# Swapping antibody residues against a fibronectin type-III domain

The target is a fibronectin type-III domain-containing protein from Percomorphaceae.

Target sequence: DSGGHKTYFYYSIVMDPIENVKPKDSTTMIVEFTPSTGASEYIVRVQNNDGFFREDTVLMSPAEIENLTPFTSYSFSIMAVNSGGRSQPSLSVTGKTGTVMQ

Starting antibody Fv, numbered sequentially along each chain: VH: QVQLKESGPGLVAPSQSLSITCTVSGLSILTGPFNWVRQPPGKGLEWLGMIFSDGEKLYNSTLKSRLSISKDNSKSQIFLKMNSLQTIDDARYYCVRTKSGPSALEYWGQGTLVTVSA VL: QAVVTQESALTTSPGETVTLTCRSSTGAVTTSNNVNWVQEKPDHLFTGLIGATNKRVPGVPARFSGSLIGDKAALTITGAQTEDEAIYFCALQINNQIVFGGGTKLTVL

The two are predicted to dock like this:
């Protein structure tokens, strides 16, 4: 907003669910989500059962999440960010990277 | 122009606590992880921990009991607190921003020297 | 507990190709280790060169490339320059830890 008051509005709501996660290859997942109006960027949180935990900052959908282990299941959630704050994470969605093929 | 500037006490007495502030300009601290890394004189780098955009933290497992990382989004500042300092904690302490995309330790502050004087 | 090992020192000449390596005690280095390469120049000037194994940070000269060779990560400088004389660290993500190697001092004569 032109009055500057929007910069004090923190995202207090939960980000909409991720629409889809799918493998691009053995080490990269594609995360599809609906952009949030007013967001300057997004944070994708990636986790697995072994305690792996990472955040990737992305600008648009679809997002490519690289450097993952082949044939491995990961949980993904996403947050929207603007100058006033960030949203609560979306519900998590599970996806599995592809196999290593010869 | 991204700048990370560490500010710390310089000299700390043994067994006392260290507090270092990283002041960030040129980018938002809401958007990505920041790391603390130290380099003892004449030695290599040691990762201390990181704080994620939502405030979640990871710590070097061997130092975890002595470390606390936090941030103040309104001041654009990242904080490191370390308890029970000894001379083995002499080092230059760095604030480091991870760049998304390449997932790289891209932006480094110039570091602040901390000496534990016996 | 994981130990990341690098050559302690290497010497090369301007125009030569030199390869620095980075090995992990936990096993072969893979893309999931998110290998980083960092350059330290005098007066504690640290610059990130490579992330995600082989992705150059914007502004880093094309002569720097990252790869996996056998069980190790590698930083290759194709056509070394005198200004490339520096200490180079690799860093690996191993589960929820970031572990630096000991650093390689590269001399360019």
């Amino acid at each position: 907003d032109s009055g500057g008051h929007k910069t004090y509005f923190y995202y207090s709501i939960v980000m909409d669910p991720i629409e889809n996660v799918k493998p691009k290859d053995s080490t990269t997942m594609i995360v599809e989500f609906t952009p949030s109006t007013g967001a300057s960027e997004y944070i994708v949180r990636v986790q697995n059962n072994d305690g792996f935990f990472r955040e990737d900052t992305v600008l648009m959908s679809p997002a490519e999440i690289e450097n993952l282990t082949p044939f491995t299941s990961y949980s993904f959630s996403i947050m929207a960010v603007n100058s006033g704050g960030r949203s609560q994470p979306s519900l998590s969605v599970t996806g599995k990277t592809g196999t290593v093929m010869q | 122009q991204v700048q990370l500037k560490e500010s710390g006490p310089g000299l700390v007495a043994p067994s006392q606590s260290l507090s270092i502030t990283c002041t960030v300009s040129g980018l938002s601290i809401l958007t990505g992880p920041f790391n603390w890394v130290r380099q003892p004189p004449g030695k290599g780098l040691e990762w201390l921990g990181m704080i994620f955009s939502d405030g979640e933290k990871l710590y070097n497992s061997t130092l975890k009991s002595r470390l606390s990382i936090s941030k103040d989004n309104s001041k654009s500042q990242i904080f490191l607190k370390m308890n029970s300092l000894q001379t083995i904690d002499d080092a230059r302490y760095y604030c480091v921003r991870t760049k998304s995309g390449p997932s790289a330790l891209e932006y480094w502050g110039q570091g602040t020297l901390v000496t534990v004087s016996a | 507990q994981a130990v990341v090992t690098q050559e302690s020192a290497l010497t090369t000449s301007p125009g030569e190709t030199v390869t620095l390596t980075c090995r992990s005690s936990t096993g072969a280095v893979t893309t999931s280790n998110n290998v980083n390469w960092v350059q330290e120049k005098p007066d504690h000037l640290f610059t990130g060169l490579i992330g995600a194994t082989n992705k150059r940070v914007p502004g880093v000269p094309a002569r720097f490339s990252g790869s996996l060779i056998g069980d190790k990560a590698a930083l290759t400088i194709t056509g070394a320059q005198t200004e490339d004389e520096a200490i180079y660290f690799c860093a690996l993500q191993i589960n929820n830890q970031i572990v630096f190697g000991g650093g390689t001092k590269l001399t360019v004569l």

Every structure here, and every verdict on binding, is computed rather than measured.

## 1. VH S53K, D54L and S103A

In CDR-H2, VH S53 hydrogen-bonds to target E55 and R86, and VH D54 forms a salt bridge with target R45. VH S103, in CDR-H3, grazes target D56. With all three swapped, how would the binder fare against the starting design, our first incumbent?

Likely far worse. No reliable pose emerges, perhaps because both a hydroxyl and a charge pairing are gone.

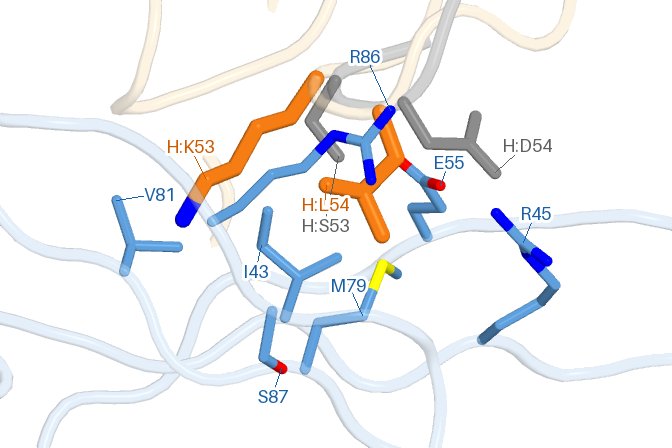
VH S53K and D54L laid onto the incumbent's pose near target R45, E55 and R86, with old side chains gray, new ones orange and target residues blue. Each close-up shows one of several predicted models, with close polar atoms joined by dashes; some don't hold up in repeat predictions, and the text doesn't count them.

## 2. VH T31P and VL N34P

VH T31, in CDR-H1, rests on target E41, and its backbone hydrogen-bonds to target T57. VL N34, in CDR-L1, has no stable contact. Is this variant a predicted gain, a loss or neutral?

A large predicted loss, with no convincing complex. Proline restricts the backbone and lacks an amide hydrogen, so either loop may be disturbed.

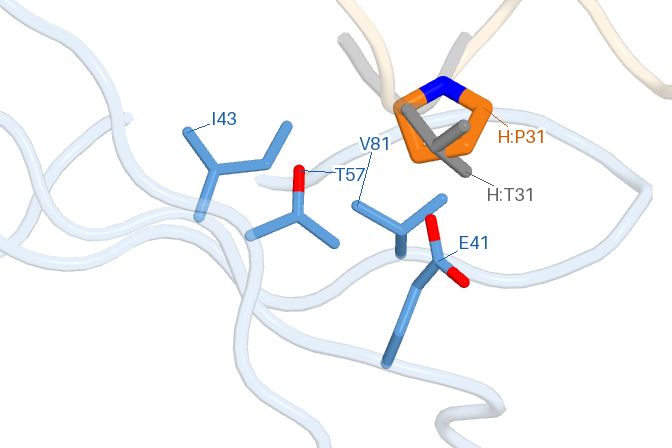
VH T31P overlaid on the incumbent's pose beside target E41 and T57.

## 3. VH L30I and S53I

VH L30, in CDR-H1, lies against target G85, while VH S53 bonds to target E55 and R86. Is this variant predicted to improve on the incumbent?

No, it is a long step backward in the model, and its placement is uncertain. L30I is chemically mild, so suspicion falls on S53I, which removes a hydroxyl facing the target's carboxylate.

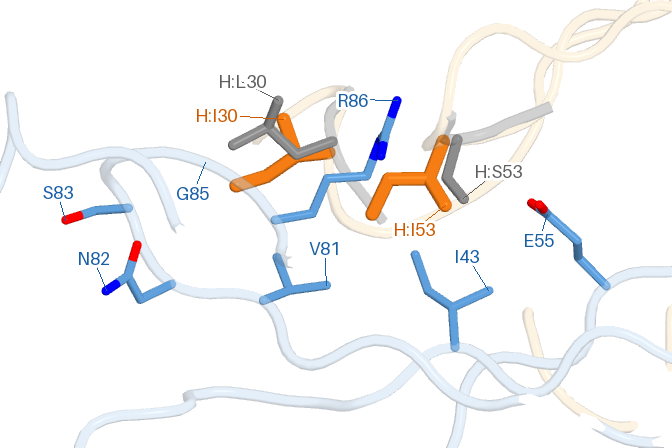
VH L30I and S53I overlaid on the incumbent's pose near target E55, G85 and R86.

## 4. VH S53A, D54H and S100D

VH S53 and D54 engage target E55, R45 and R86, and VH S100, in CDR-H3, touches target T57. Were the binder to carry these swaps, how would it compare?

Probably much worse, again without a dependable pose. Alanine is small, so lost polar bonds seem a likelier explanation than crowding at VH 53, though any of the swaps could be responsible.

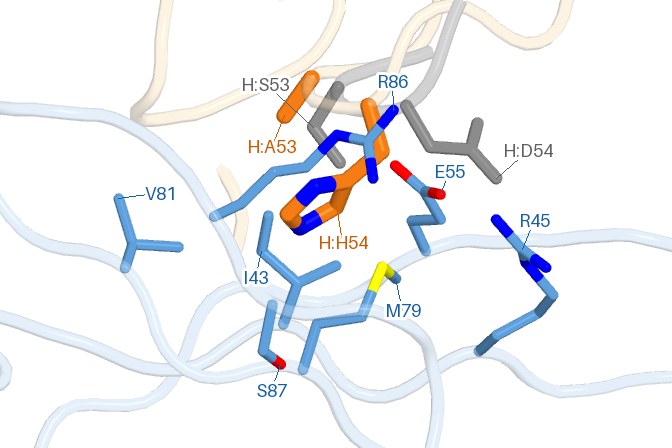
VH S53A and D54H overlaid on the incumbent's pose near target R45, E55 and R86.

## 5. VH T31R and F52V

VH T31 meets target E41 and T57, and the ring of VH F52, in CDR-H2, lies against target F53 and E55. Should we expect a gain, a loss or no change?

The prediction is a heavy loss, with no trustworthy pose. Valine may be too short to replace the ring, and arginine may be too bulky for the threonine's place.

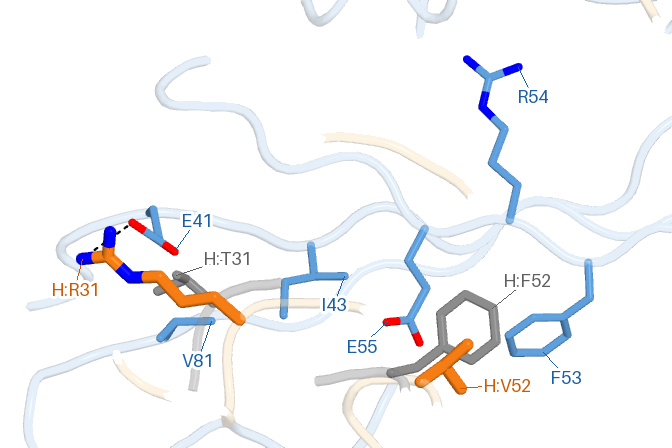
VH T31R and F52V with target E41, F53 and E55.

## 6. VH G101S, VL N34Y and VL N95D

VH G101, in CDR-H3, brushes target T57, and VL N95, in CDR-L3, brushes target F52. VL N34 has no regular partner. Does the model call this variant an improvement?

No, predicted binding falls sharply and the pose is unresolved. Such faint contacts do not explain the result, though glycine's flexibility may matter.

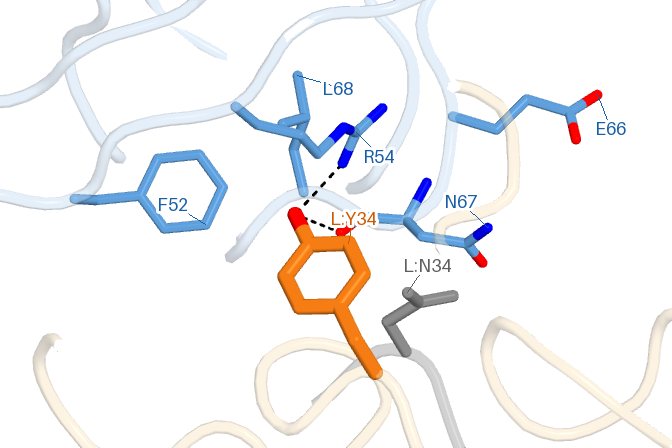
VL N34Y near target F52, R54 and N67.

## 7. VH L30W and S103G

VH L30 sits on target G85, and VH S103 only skims target D56. How would a binder with these swaps fare against the incumbent?

Likely far better, and it becomes the incumbent. VH W30 covers target G84 and G85, while VH G103 makes no lasting contact. The backbone of VH G101 gains hydrogen bonds to target R54 and E55, and VL T31 gains one to target T69. The indole may suit the exposed glycine loop, or the new glycine may let CDR-H3 settle against the strand.

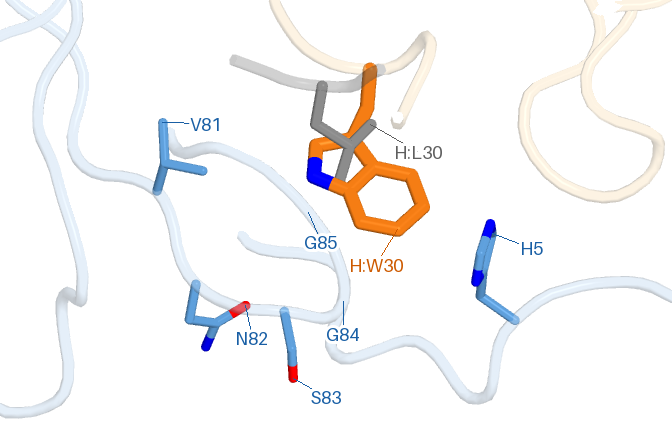
VH L30W beside target G84 and G85.

## 8. VH S100Q and G103S

VH S100 now hydrogen-bonds to both the side chain and backbone of target T57, and VH G103 has no steady partner. Is the expected result a gain, a loss or neutral?

A predicted loss. VH Q100 touches target T57 and keeps one hydrogen bond, but loses the one to its backbone. VH S103 just reaches target R54. A short hydroxyl may fit VH 100 best, and restoring serine at VH 103 may undo part of the previous gain.

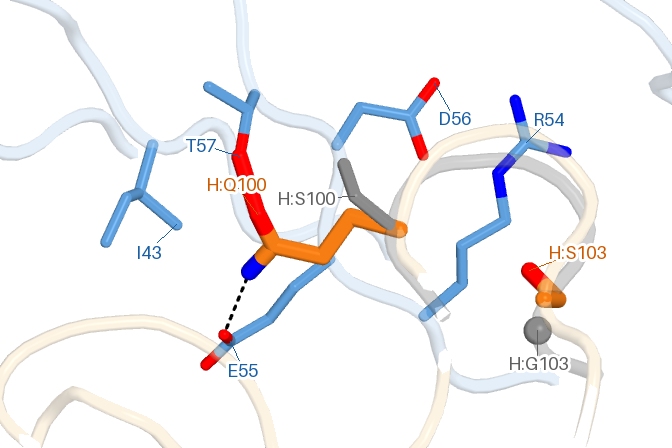
VH S100Q and G103S near target R54 and T57.

## 9. VH W30L and VL N96K

VH W30 spans target G84 and G85. VL N96, in CDR-L3, lightly touches target G51 and F53. Is this variant predicted to beat the incumbent?

No, it is computed to be far worse. VH L30 covers only target G85, and VL K96 leans on target G51. VL A52 and N54 gain hydrogen bonds to target N67, but VH D54 leaves target M79 and VH S100 loses its bond to the backbone of target T57. The Fv seems to shift, and either swap could be the cause.

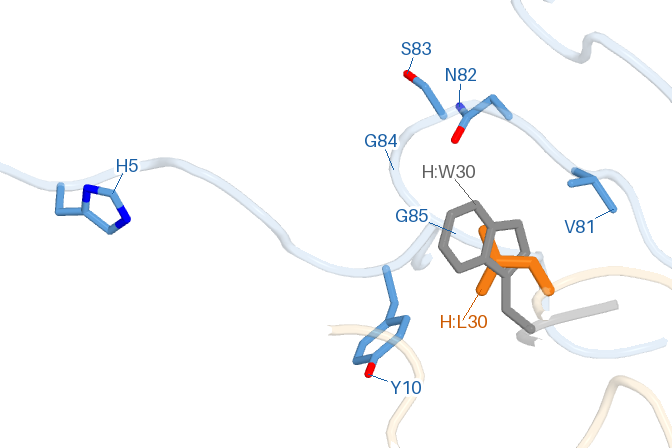
VH W30L beside target G84 and G85.

## 10. VH F52N and S53I

VH F52 lies against target R45, F53 and E55, and VH S53 bonds to target E55 and R86. What would these swaps do to binding?

They would probably weaken it greatly, and no credible pose is found. Losing an aromatic surface and the neighbouring hydroxyl together plausibly loosens CDR-H2.

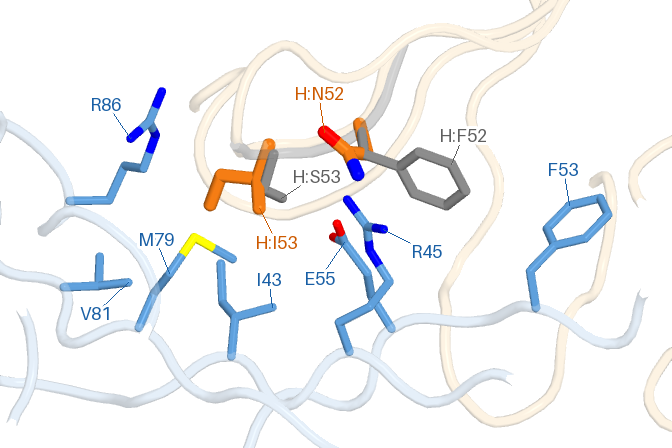
VH F52N and S53I overlaid on the incumbent's pose near target R45, F53 and E55.

## 11. VH D54I and E56Q

Both CDR-H2 acids form salt bridges with target R45. VH D54 also contacts target M79 and R86, and sits near the like charge of target E55. Would you predict a gain, a loss or neutrality?

A large loss is predicted, and the complex cannot be placed reliably. Leaving target R45 without either acidic partner probably outweighs any relief from repulsion.

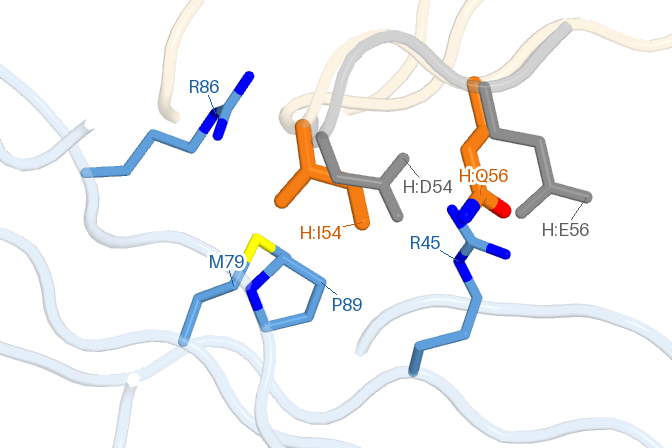
VH D54I and E56Q overlaid on the incumbent's pose near target R45, M79 and R86.

## 12. VH W30L, VH P33I and VL S32Q

In CDR-H1, VH W30 covers target G84 and G85, and VH P33 rests on target E55. VL S32, in CDR-L1, hydrogen-bonds to target T69 through side chain and backbone. Is an improvement predicted?

Yes, the model favors this variant, which takes over as incumbent. VH L30 touches only target G85, and VH I33 stays on target E55. VL Q32 keeps the backbone bond to target T69 and adds hydrogen bonds to target N48 and the backbone of target D50. Its longer reach may help, though no swap is isolated. Tryptophan appears dispensable, which casts more suspicion on VL N96K in variant 9.

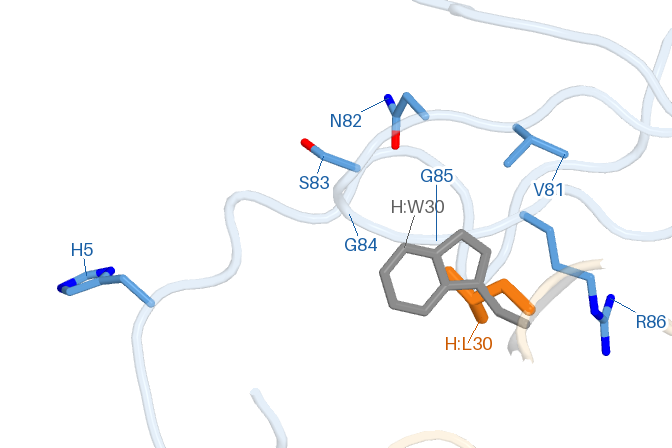
VH W30L beside target G84, G85 and R86.

## 13. VH L30K and S53N

VH L30 contacts target G85, and VH S53 retains its bonds to target E55 and R86. Were the binder to carry these swaps, how would it do?

Likely far worse, with no settled pose. Asparagine can hydrogen-bond but may not match a hydroxyl's geometry, and lysine may be unwelcome near target R86.

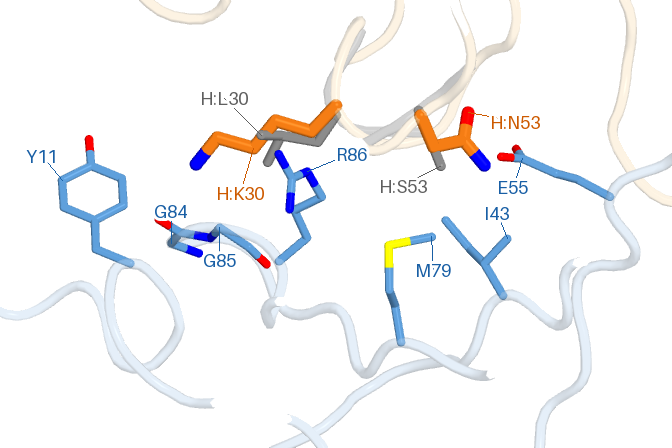
VH L30K and S53N overlaid on the incumbent's pose near target E55, G85 and R86.

## 14. VH F52L, VH L58I and VL N96P

VH F52 touches target R45, F53 and E55, and VH L58, in CDR-H2, also touches target F53. VL N96 shares a backbone hydrogen bond with target G51. Does this variant count as a predicted gain, a loss or neutral?

A loss, by prediction. VH L52 keeps target R45, but it, VH I58 and VH M50 now meet target F52 instead of F53. VL P96 loses steady contact, and VL Q32 drops its bonds to target D50 and T69. The hydrophobic cluster seems to slip, perhaps for want of the ring or the backbone bond.

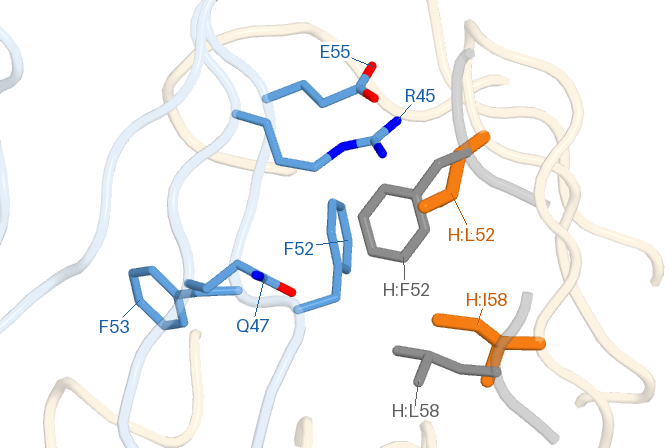
VH F52L and L58I near target R45, F52 and F53.

## 15. VH L58R and S100E

VH L58 presses on target F53, and VH S100 hydrogen-bonds to target T57. Is this variant expected to surpass the incumbent?

No, the model sees a step backward. VH R58 sits near the like charge of target R45, and VH E100 touches target D56 and T57 without the hydrogen bond. VL N96 loses its backbone bond to target G51, and VL I98 leaves target F53. Both new charges land near their own kind, which probably hurts.

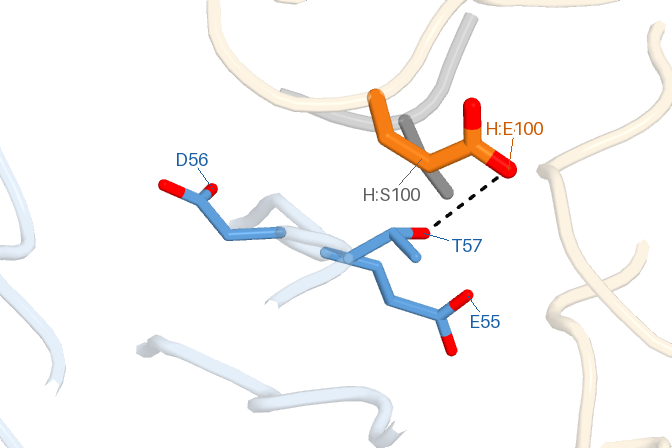
VH S100E beside target E55, D56 and T57.

## 16. VH M50L and S53T

VH M50, at the start of CDR-H2, lies against target F53, while VH S53 bonds to target E55 and R86. How would the binder fare with these swaps?

Likely better, and this is the new incumbent. VH L50 stays on target F53. VH T53 keeps both bonds to target E55, loses the one to R86 and adds contact with M79. VH L30 now reaches target R86, and VH D54 no longer crowds target E55. Threonine alone among the replacements at VH 53 retains the hydroxyl, which may explain its acceptance, although M50L could share the credit.

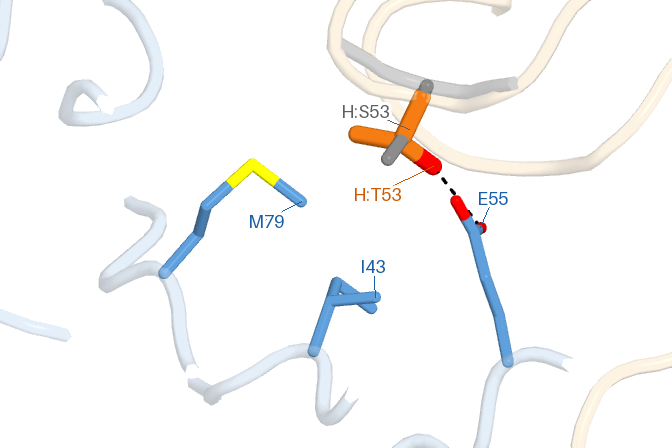
VH S53T with target I43, E55 and M79.

## 17. VH L30I and VL N54P

VH L30 lies on target G85 and R86, and VL N54, in CDR-L2, grazes target N67. Is the forecast a gain, a loss or neutral?

Neutral in the model, so the incumbent stays. Both new residues keep the old contacts. This tolerance of VH I30 supports S53I as the cause of the loss in variant 3, though the background differs.

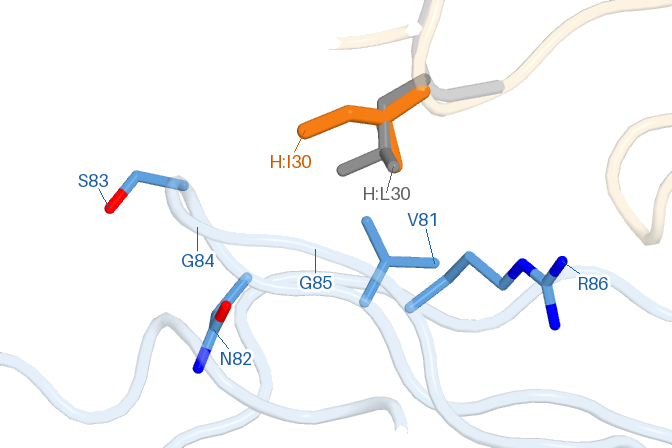
VH L30I beside target G85 and R86.

## What the target wants from a binder

The best design is variant 16, with a confidently modelled interface and far better predicted binding than the start. It carries VH P33I, M50L, S53T and S103G, plus VL S32Q.

Final sequence: VH: QVQLKESGPGLVAPSQSLSITCTVSGLSILTGIFNWVRQPPGKGLEWLGLIFTDGEKLYNSTLKSRLSISKDNSKSQIFLKMNSLQTIDDARYYCVRTKSGPGALEYWGQGTLVTVSA VL: QAVVTQESALTTSPGETVTLTCRSSTGAVTTQNNVNWVQEKPDHLFTGLIGATNKRVPGVPARFSGSLIGDKAALTITGAQTEDEAIYFCALQINNQIVFGGGTKLTVL

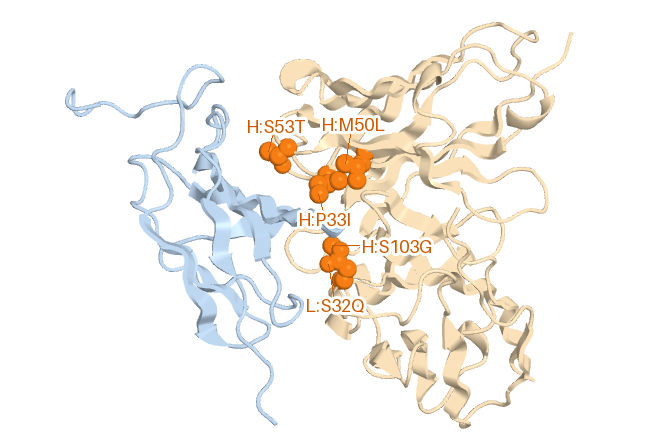
The final complex, with the target pale blue, the binder pale orange and side chains that differ from the start as orange spheres.

Because swaps always came in groups, preferences at single positions are inferences. The predictions favor a CDR-H2 that matches the target's strands: phenylalanine at VH 52 against target R45, F53 and E55, a small hydroxyl side chain at VH 53 for target E55, and aspartate at VH 54 for target R45. Leucines at VH 50 and 58, with VL I98, give target F53 nonpolar surroundings.

In CDR-H3, they favor serine at VH 100 for target T57 and glycines at VH 101 and 103, with the backbone of VH 101 bonding to target R54 and E55. On the light chain, VL Q32 reaches target N48, D50 and T69, and VL N96 pairs with the backbone of target G51. VH 30 is more forgiving, accepting leucine, isoleucine or tryptophan over target G85.

The predictions argue against removing the VH 52 ring, the VH 53 hydroxyl or the VH 54 acid, lengthening VH 100, and placing like charges near target R45 or D56. Variants that replace VH T31, VL N34 or VL N96, including with proline, also fare worse in the model.